User: The target is an XRE-family helix-turn-helix transcriptional regulator from Actinomycetes, possibly just one domain of it: MTDGNRTGSALQEQAVQHLCRVLRSARETRGLTQAQIAESAGMTRNHYQLLEAGRSATGDLANPRLSTICALANVLELPLGDLLA

The starting binder is a nanobody: QVQLQESGGGLVQAGGSLRLSCAASGTFSRILAAGWYRQAPGKERELVAGIGYRGKTNYADSVKGRFTISRDNAKNTVYLQMNSLKPEDTAVYYCAVLVLLRGPSGEFSHYWGQGTQVTVSS

In silico complex, binder last:
């Protein structure tokens, strides 16, 4: 795909891949489970598991709310600025 | 690249103390998270303690109240203070860190130490 009309979609995909990689890496480095993160962030384990896989409940690319991203940054103690890029 | 140097292991009597150190060196921006793991003979590697960017800690139940993880960002070093050691704490201890690398893309990577032996005699 060479059309500039997909630049925003490509950036979202890149941001989601960065997000799920950094979430998983930080959680695993500290030896925490997906259930522990989900509980602390106020979400279901299944929801968190999908997010770590980069997906929504419908199987589409994940599109978490800003509030969800902020909650996960707090729970995993990650600088907010490192989550998306 | 990033290198981890673990130190502080050794032989100690039950009830004693050791302090493990894990010093990170190389080209990176900062340590985002760290953990200490251990592996005893015939067992799988298990988490001992973890620490986040702002210093929040988590511990395996078997070591709570006896072990303390900490970090010194100025020295890029992660510590494990081990008190009231028991023979069942005997294992090779490994440091793991997640670092933010230097670069335009904000890359990060895991690194593991080579391990340091801790032996607790009864």
């Amino acid at each position: 795909m060479t059309d500039g009309n997909r630049t925003g979609s490509a950036l979202q995909e890149q941001a989601v891949q960065h997000l799920c990689r950094v979430l998983r890496s930080a959680r695993e480095t500290r030896g925490l489970t997906q259930a522990q993160i989900a509980e602390s962030a106020g979400m279901t384990r299944n929801h968190y598991q999908l997010l770590e896989a980069g997906r929504s409940a419908t199987g589409d690319l994940a599109n978490p709310r800003l509030s969800t991203i902020c909650a996960l940054a707090n729970v995993l103690e990650l600088p907010l600025g490192d989550l998306l890029a | 690249q990033v290198q981890l140097q673990e130190s502080g292991g050794g032989l100690v009597q039950a009830g004693g103390s050791l302090r493990l150190s894990c010093a990170a060196s190389g080209t990176f921006s900062r340590i985002l998270a760290a953990g200490w793991y251990r592996q005893a003979p015939g067992k799988e590697r298990e988490l001992v303690a973890g620490i986040g960017y702002r210093g929040k800690t988590n511990y395996a139940d078997s070591v709570k109240g006896r072990f303390t993880i900490s970090r010194d960002n100025a020295k890029n070093t992660v510590y494990l203070q081990m008190n009231s050691l028991k023979p069942e704490d005997t294992a090779v201890y490994y440091c793991a860190v997640l670092v933010l690398l230097r670069g335009p893309s904000g890359e990060f990577s895991h690194y593991w130490g080579q391990g340091t032996q801790v032996t607790v005699s009864s």

Where does it sit?

Model: It covers a helical stretch of the target from His18 to Arg30, the following loop at Gly31 and Leu32, and a patch from Glu77 to Asp82. CDR3 lies along the helix, framework residues meet its end, and CDR1 and CDR2 reach the patch. All structures and binding effects here are computed, not measured.

Numbering is sequential along each chain, with no antibody scheme. Each candidate carries mutations in the nanobody and is compared with the template, the best design so far.

User: What does Gly50Pro/Gly52Gln do?

Model: It is expected to hurt badly. Both CDR2 glycines graze target Arg30, with Gly52 also near target Glu77, and the candidate has no reliable pose. Larger residues may not fit, and proline also restricts the backbone, but the two effects cannot be separated.

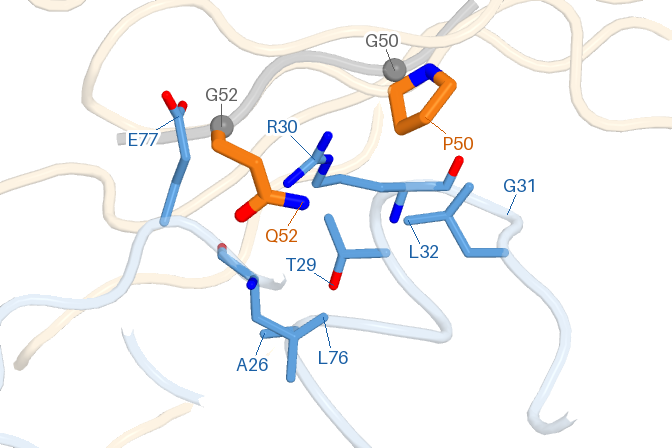
Gly50Pro/Gly52Gln laid onto the template's pose near target Arg30 and Glu77, with old side chains gray, new ones orange and target residues blue. The close-ups each come from a single predicted structure, whose polar contacts are dashed; the text follows the consensus of the predictions, so the two can differ.

User: And Arg54Ser?

Model: This is expected to reduce affinity. The CDR2 arginine hydrogen-bonds to target Glu77 through its backbone and also rests against that residue. Serine keeps the bond but loses the packing, probably because it is too short.

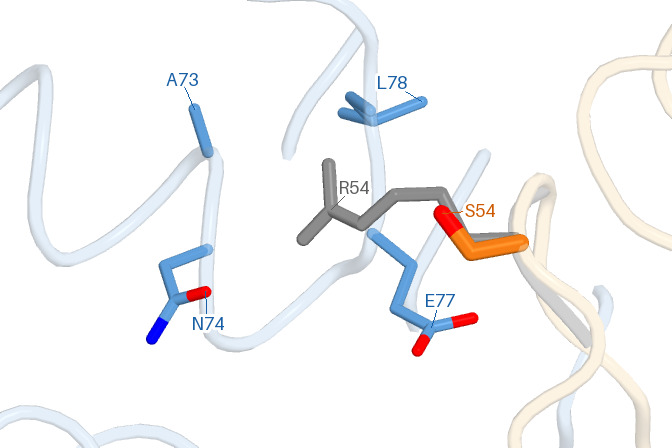
Arg54Ser beside target Asn74 and Glu77.

User: How about Gly52Ile/Phe108Tyr?

Model: The pair is predicted to be very damaging. Isoleucine adds bulk near target Arg30 and Glu77, while tyrosine adds a hydroxyl to the CDR3 ring lying on target His18, Arg21, Val22 and Ser25. No dependable pose emerges, and either could be responsible.

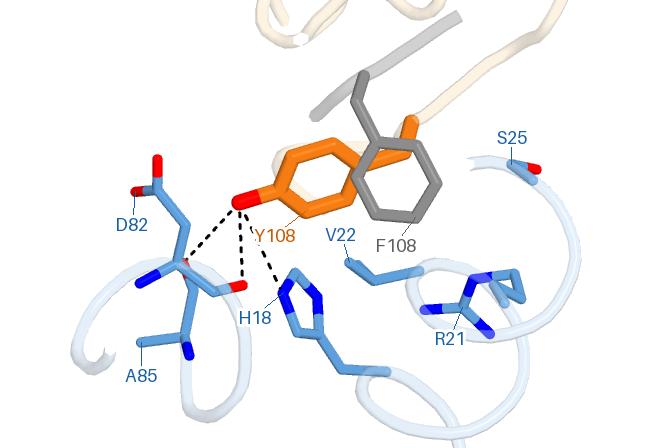
Phe108Tyr with target His18, Arg21, Val22 and Ser25.

User: What happens with Gly35Gln?

Model: It is expected to be a much weaker binder. This CDR1 glycine only brushes target Thr29, yet replacing it alone leaves the docking uncertain. Its value may lie in leaving room for the target's helix.

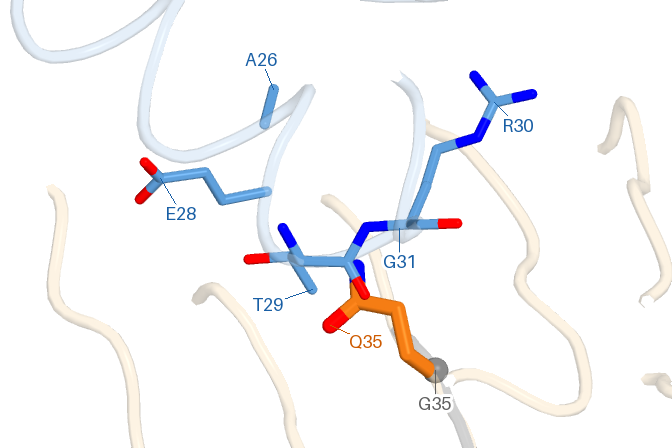
Gly35Gln laid onto the template's pose near target Thr29 and Arg30.

User: And Gly50Lys/Tyr53Glu?

Model: That is predicted to be very harmful, with no convincing pose. Lysine puts length and positive charge near target Arg30. Glutamate replaces a CDR2 ring resting on target Pro79 and brings negative charge toward target Glu77. Either could be unfavorable.

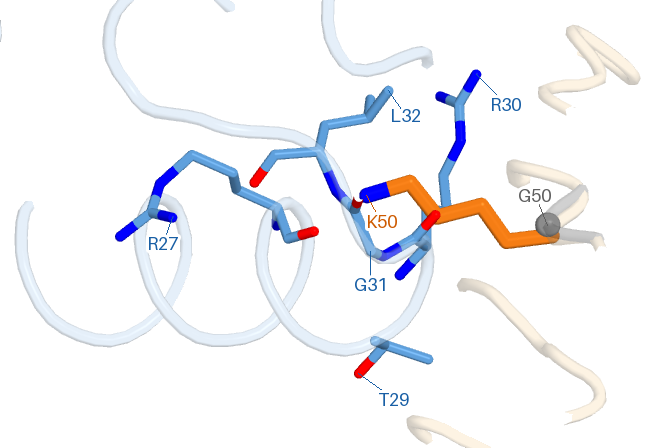
Gly50Lys laid onto the template's pose near target Arg30 and Gly31.

User: What about Gly52Asp?

Model: It is expected to reduce affinity sharply. Glycine sits lightly against target Arg30 and Glu77, and although aspartate could in principle pair with that arginine, the complex no longer settles into a clear pose. Alongside the glutamine and isoleucine candidates, this suggests a lack of space.

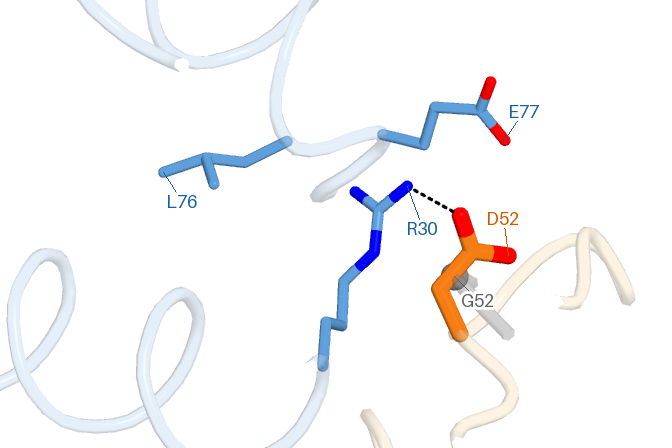
Gly52Asp with target Arg30, Leu76 and Glu77.

User: What does Gly103Thr do?

Model: It is predicted to be harmless, with no real gain. Neither residue at this CDR3 position touches the target consistently, so the template stays.

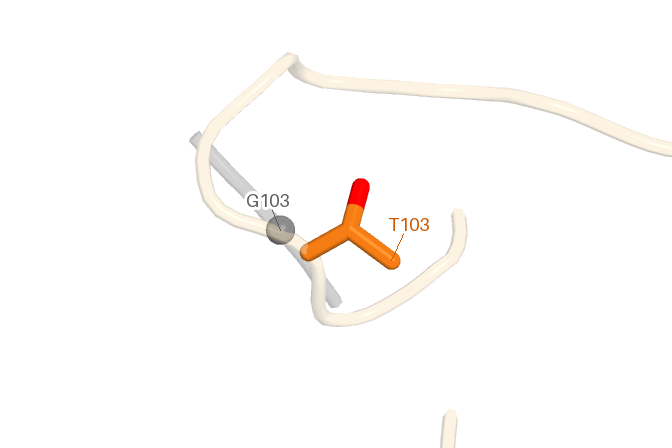
Gly103Thr, with no target residue close enough to draw.

User: And Lys56Glu/Asn58Leu?

Model: These CDR2 mutations are expected to hurt greatly, and the pose becomes unreliable. Lys56 lies against target Glu77 and bonds to it through the backbone, so glutamate there may be repelled. Asn58 hydrogen-bonds to target Arg30, including its backbone, and touches target Leu32. A leucine side chain cannot form such bonds. Their separate costs are unknown.

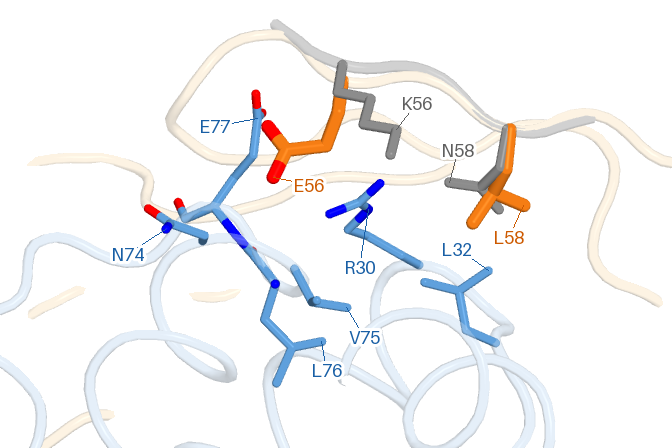
Lys56Glu/Asn58Leu laid onto the template's pose near target Arg30, Leu32 and Glu77.

User: How does Tyr53Arg/Glu107Pro fare?

Model: It is expected to enhance affinity and becomes the template. Where tyrosine only packs on target Pro79, arginine also lies along target Glu77, bonding to that residue's backbone and through its own. In CDR3, Pro107 meets target His18, whereas the glutamate has no lasting contact. Either gain may matter, and together they seem to outweigh a lost salt bridge between binder Arg30 and target Asp82.

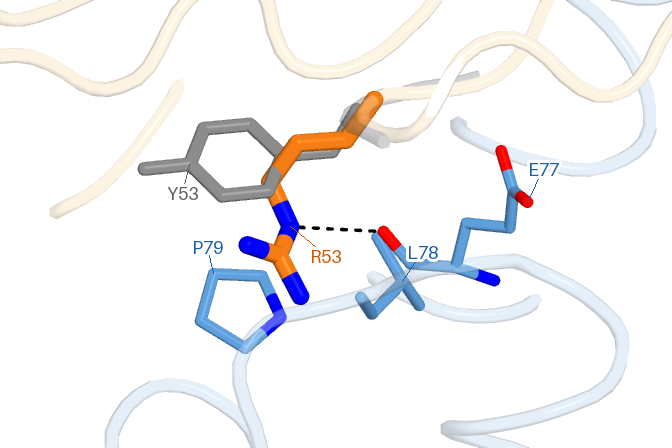
Tyr53Arg with target Glu77, Leu78 and Pro79.

User: And Gly106Glu?

Model: This is predicted to be advantageous, so it joins the template. Neither residue makes steady contact from this CDR3 position, and the contacts do not explain the gain.

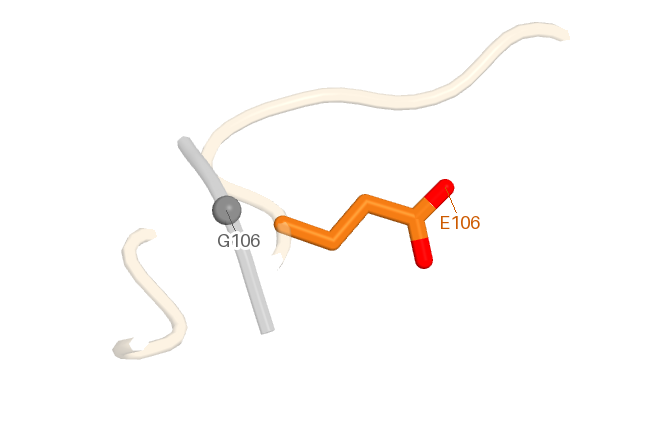
Gly106Glu, with no target residue near enough to appear.

User: What about Leu32Phe/Arg53Met?

Model: The candidate is expected to be a far weaker binder. Binder Leu32 in CDR1 touches target Leu78 and Pro79, but phenylalanine keeps only Pro79. Methionine retains its own backbone bond to target Glu77 while losing the packing there and the bond to that residue's backbone.

CDR3 contacts shift too: binder Leu100 and Arg102 leave target Asp82, and binder Phe108 trades target His18 for Asp82. Binder Arg30 regains its salt bridge, apparently without compensating.

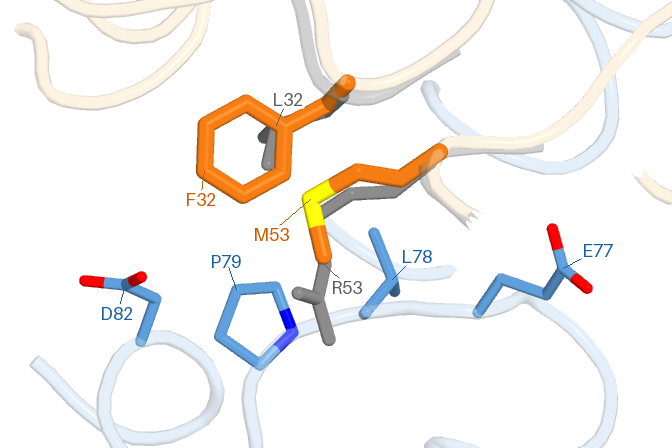
Leu32Phe/Arg53Met with target Glu77, Leu78, Pro79 and Asp82.

User: And Arg54Leu?

Model: It is predicted to be tolerated, about level with the template, which stays. Leucine keeps both the backbone bond and the packing on target Glu77. Given the serine result, on an earlier template, enough bulk seems to matter more here than charge.

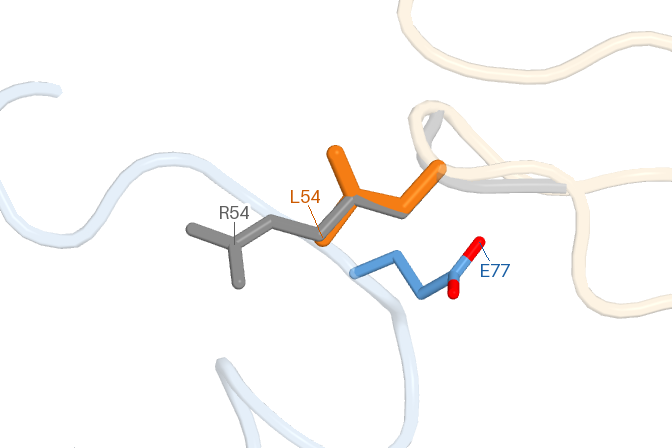
Arg54Leu beside target Glu77.

User: What happens with Arg53Lys/Pro107Ala?

Model: It is expected to hurt severely. Lysine keeps the charge, its own backbone bond to target Glu77 and the contact with target Pro79. Like methionine, though, it neither packs on Glu77 nor bonds to that residue's backbone, perhaps because it lacks arginine's broad, hydrogen-bonding tip. Alanine loses target His18, so the blame may be shared.

Binder Leu47 also leaves target Arg30, and binder Arg30 again replaces Leu100 and Arg102 at target Asp82.

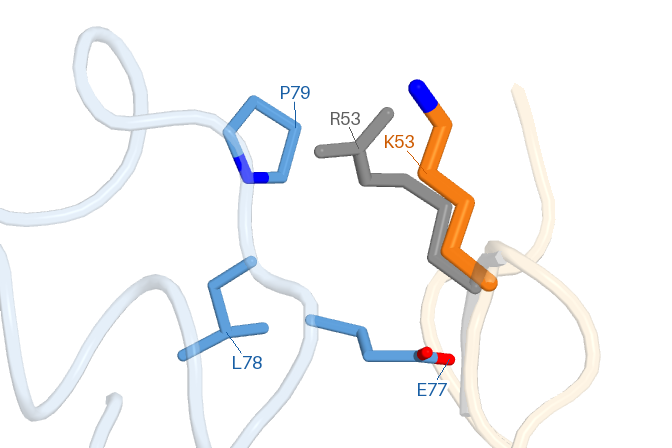
Arg53Lys with target Glu77, Leu78 and Pro79.

User: How about Phe108Asn/His110Tyr?

Model: This CDR3 pair is predicted to be highly damaging. Phenylalanine covers target His18, Arg21 and Val22, while the small, polar asparagine just skims target Ser25. Tyrosine gives up histidine's hydrogen bond and packing at target Thr29, instead touching Ser25 and bonding to target Glu28.

Binder Tyr37 also loses its bond to the Thr29 backbone, and binder Arg102 its salt bridge. New contacts from binder Arg54 and Pro107 seem unable to offset the looser hold on the helix.

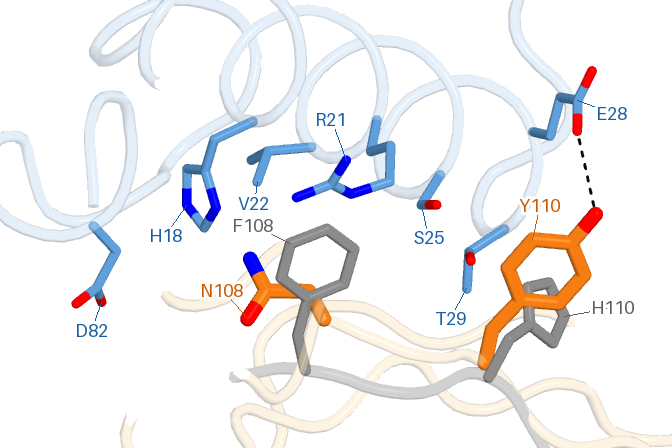
Phe108Asn/His110Tyr with target His18, Arg21, Val22, Ser25, Glu28 and Thr29.

User: And Leu100Glu/His110Thr?

Model: It is expected to be a stronger binder and becomes the template. The compact threonine keeps the hydrogen bond to target Thr29, though not the packing. Binder Phe108 gains target Ser25 and binder Arg30 gains target Pro79, which may reflect a closer fit.

Glutamate touches target Asp82 as leucine does, but puts like charges together, and binder Arg102 loses its salt bridge there. The contacts therefore explain the gain only partly, and neither mutation can be credited alone.

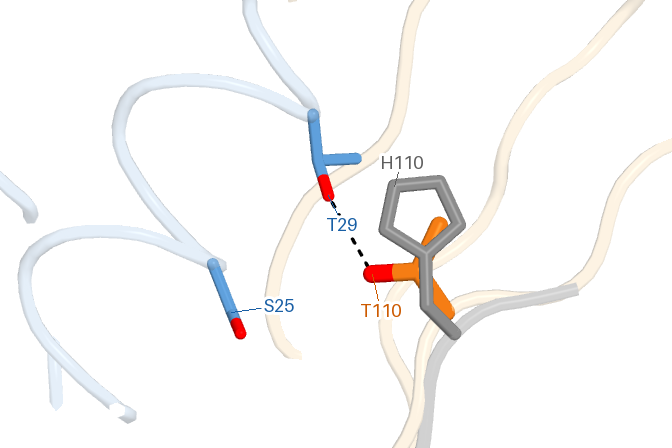
His110Thr with target Ser25 and Thr29.

User: What does Ala34Val/Gly52Gln do?

Model: It is predicted to be very harmful. Ala34 in CDR1 lies just within reach of target Thr29 and Arg30, and Gly52 of target Arg30 and Glu77. Enlarging both leaves no trustworthy pose. Crowding at position 52 would fit the earlier candidates, so valine's own effect is unclear.

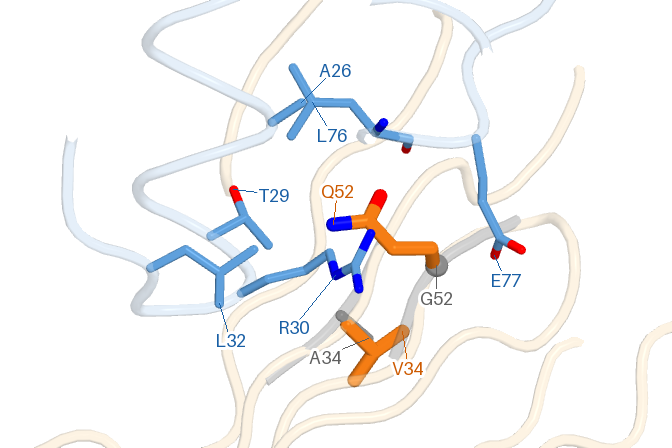
Ala34Val/Gly52Gln laid onto the template's pose near target Thr29, Arg30 and Glu77.

User: And Leu32Ile/Gly35Ile?

Model: Together they are expected to reduce affinity greatly, with no well-defined pose. One alters the branching of the side chain on target Leu78 and Pro79, and the other adds bulk beside target Thr29. As with glutamine, position 35 may be too tight, though Leu32Ile could contribute.

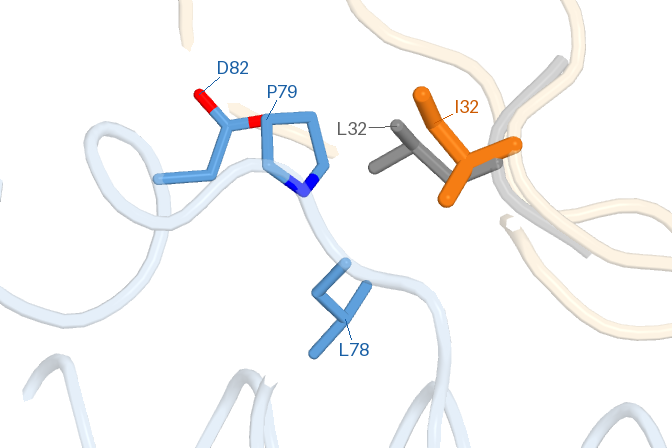
Leu32Ile laid onto the template's pose near target Leu78, Pro79 and Asp82.

User: Which design comes out best overall?

Model: The one carrying Tyr53Arg/Leu100Glu/Gly106Glu/Glu107Pro/His110Thr. It is expected to be a far stronger binder than the start, and its interface is modelled with confidence.

Its sequence is: QVQLQESGGGLVQAGGSLRLSCAASGTFSRILAAGWYRQAPGKERELVAGIGRRGKTNYADSVKGRFTISRDNAKNTVYLQMNSLKPEDTAVYYCAVLVELRGPSEPFSTYWGQGTQVTVSS

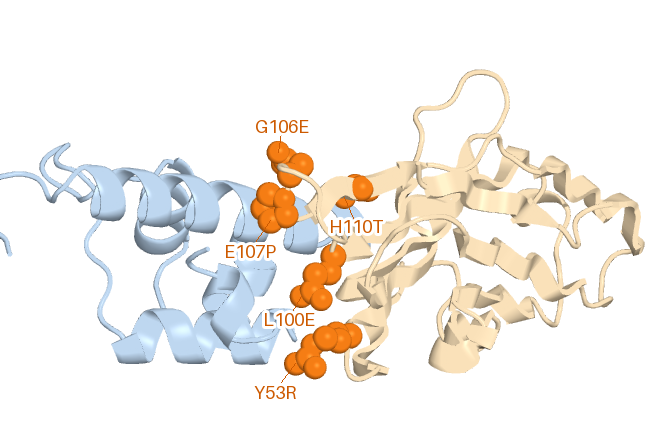
The whole final complex, with the target pale blue, the binder pale orange and side chains that differ from the start as orange spheres.

User: So what does this target want from a binder?

Model: Along the target's helix, the predictions favor nonpolar cover from binder Phe108, Pro107, Leu98 and Ala33, with a small hydrogen-bonding residue at 110 facing target Thr29. At the helix end, binder Tyr37 and Asn58 supply hydrogen bonds to the target's backbone, with binder Leu47 packed alongside.

Around target Glu77, they favor backbone bonds from binder positions 53 to 56, arginine at 53, and a side chain at 54 long enough to pack. Binder Leu32 suits target Leu78 and Pro79. Several of these preferences rest on paired mutations or modelled contacts alone. Away from the contacts, glutamate at 106 is favored for unclear reasons, and a salt bridge to target Asp82 appears dispensable.

Above all, the predictions argue against enlarging binder Gly35 and Gly52, and probably Gly50. They also disfavor shrinking position 54 to serine and, less certainly, giving up the ring at 108 or adding acidic residues near target Glu77.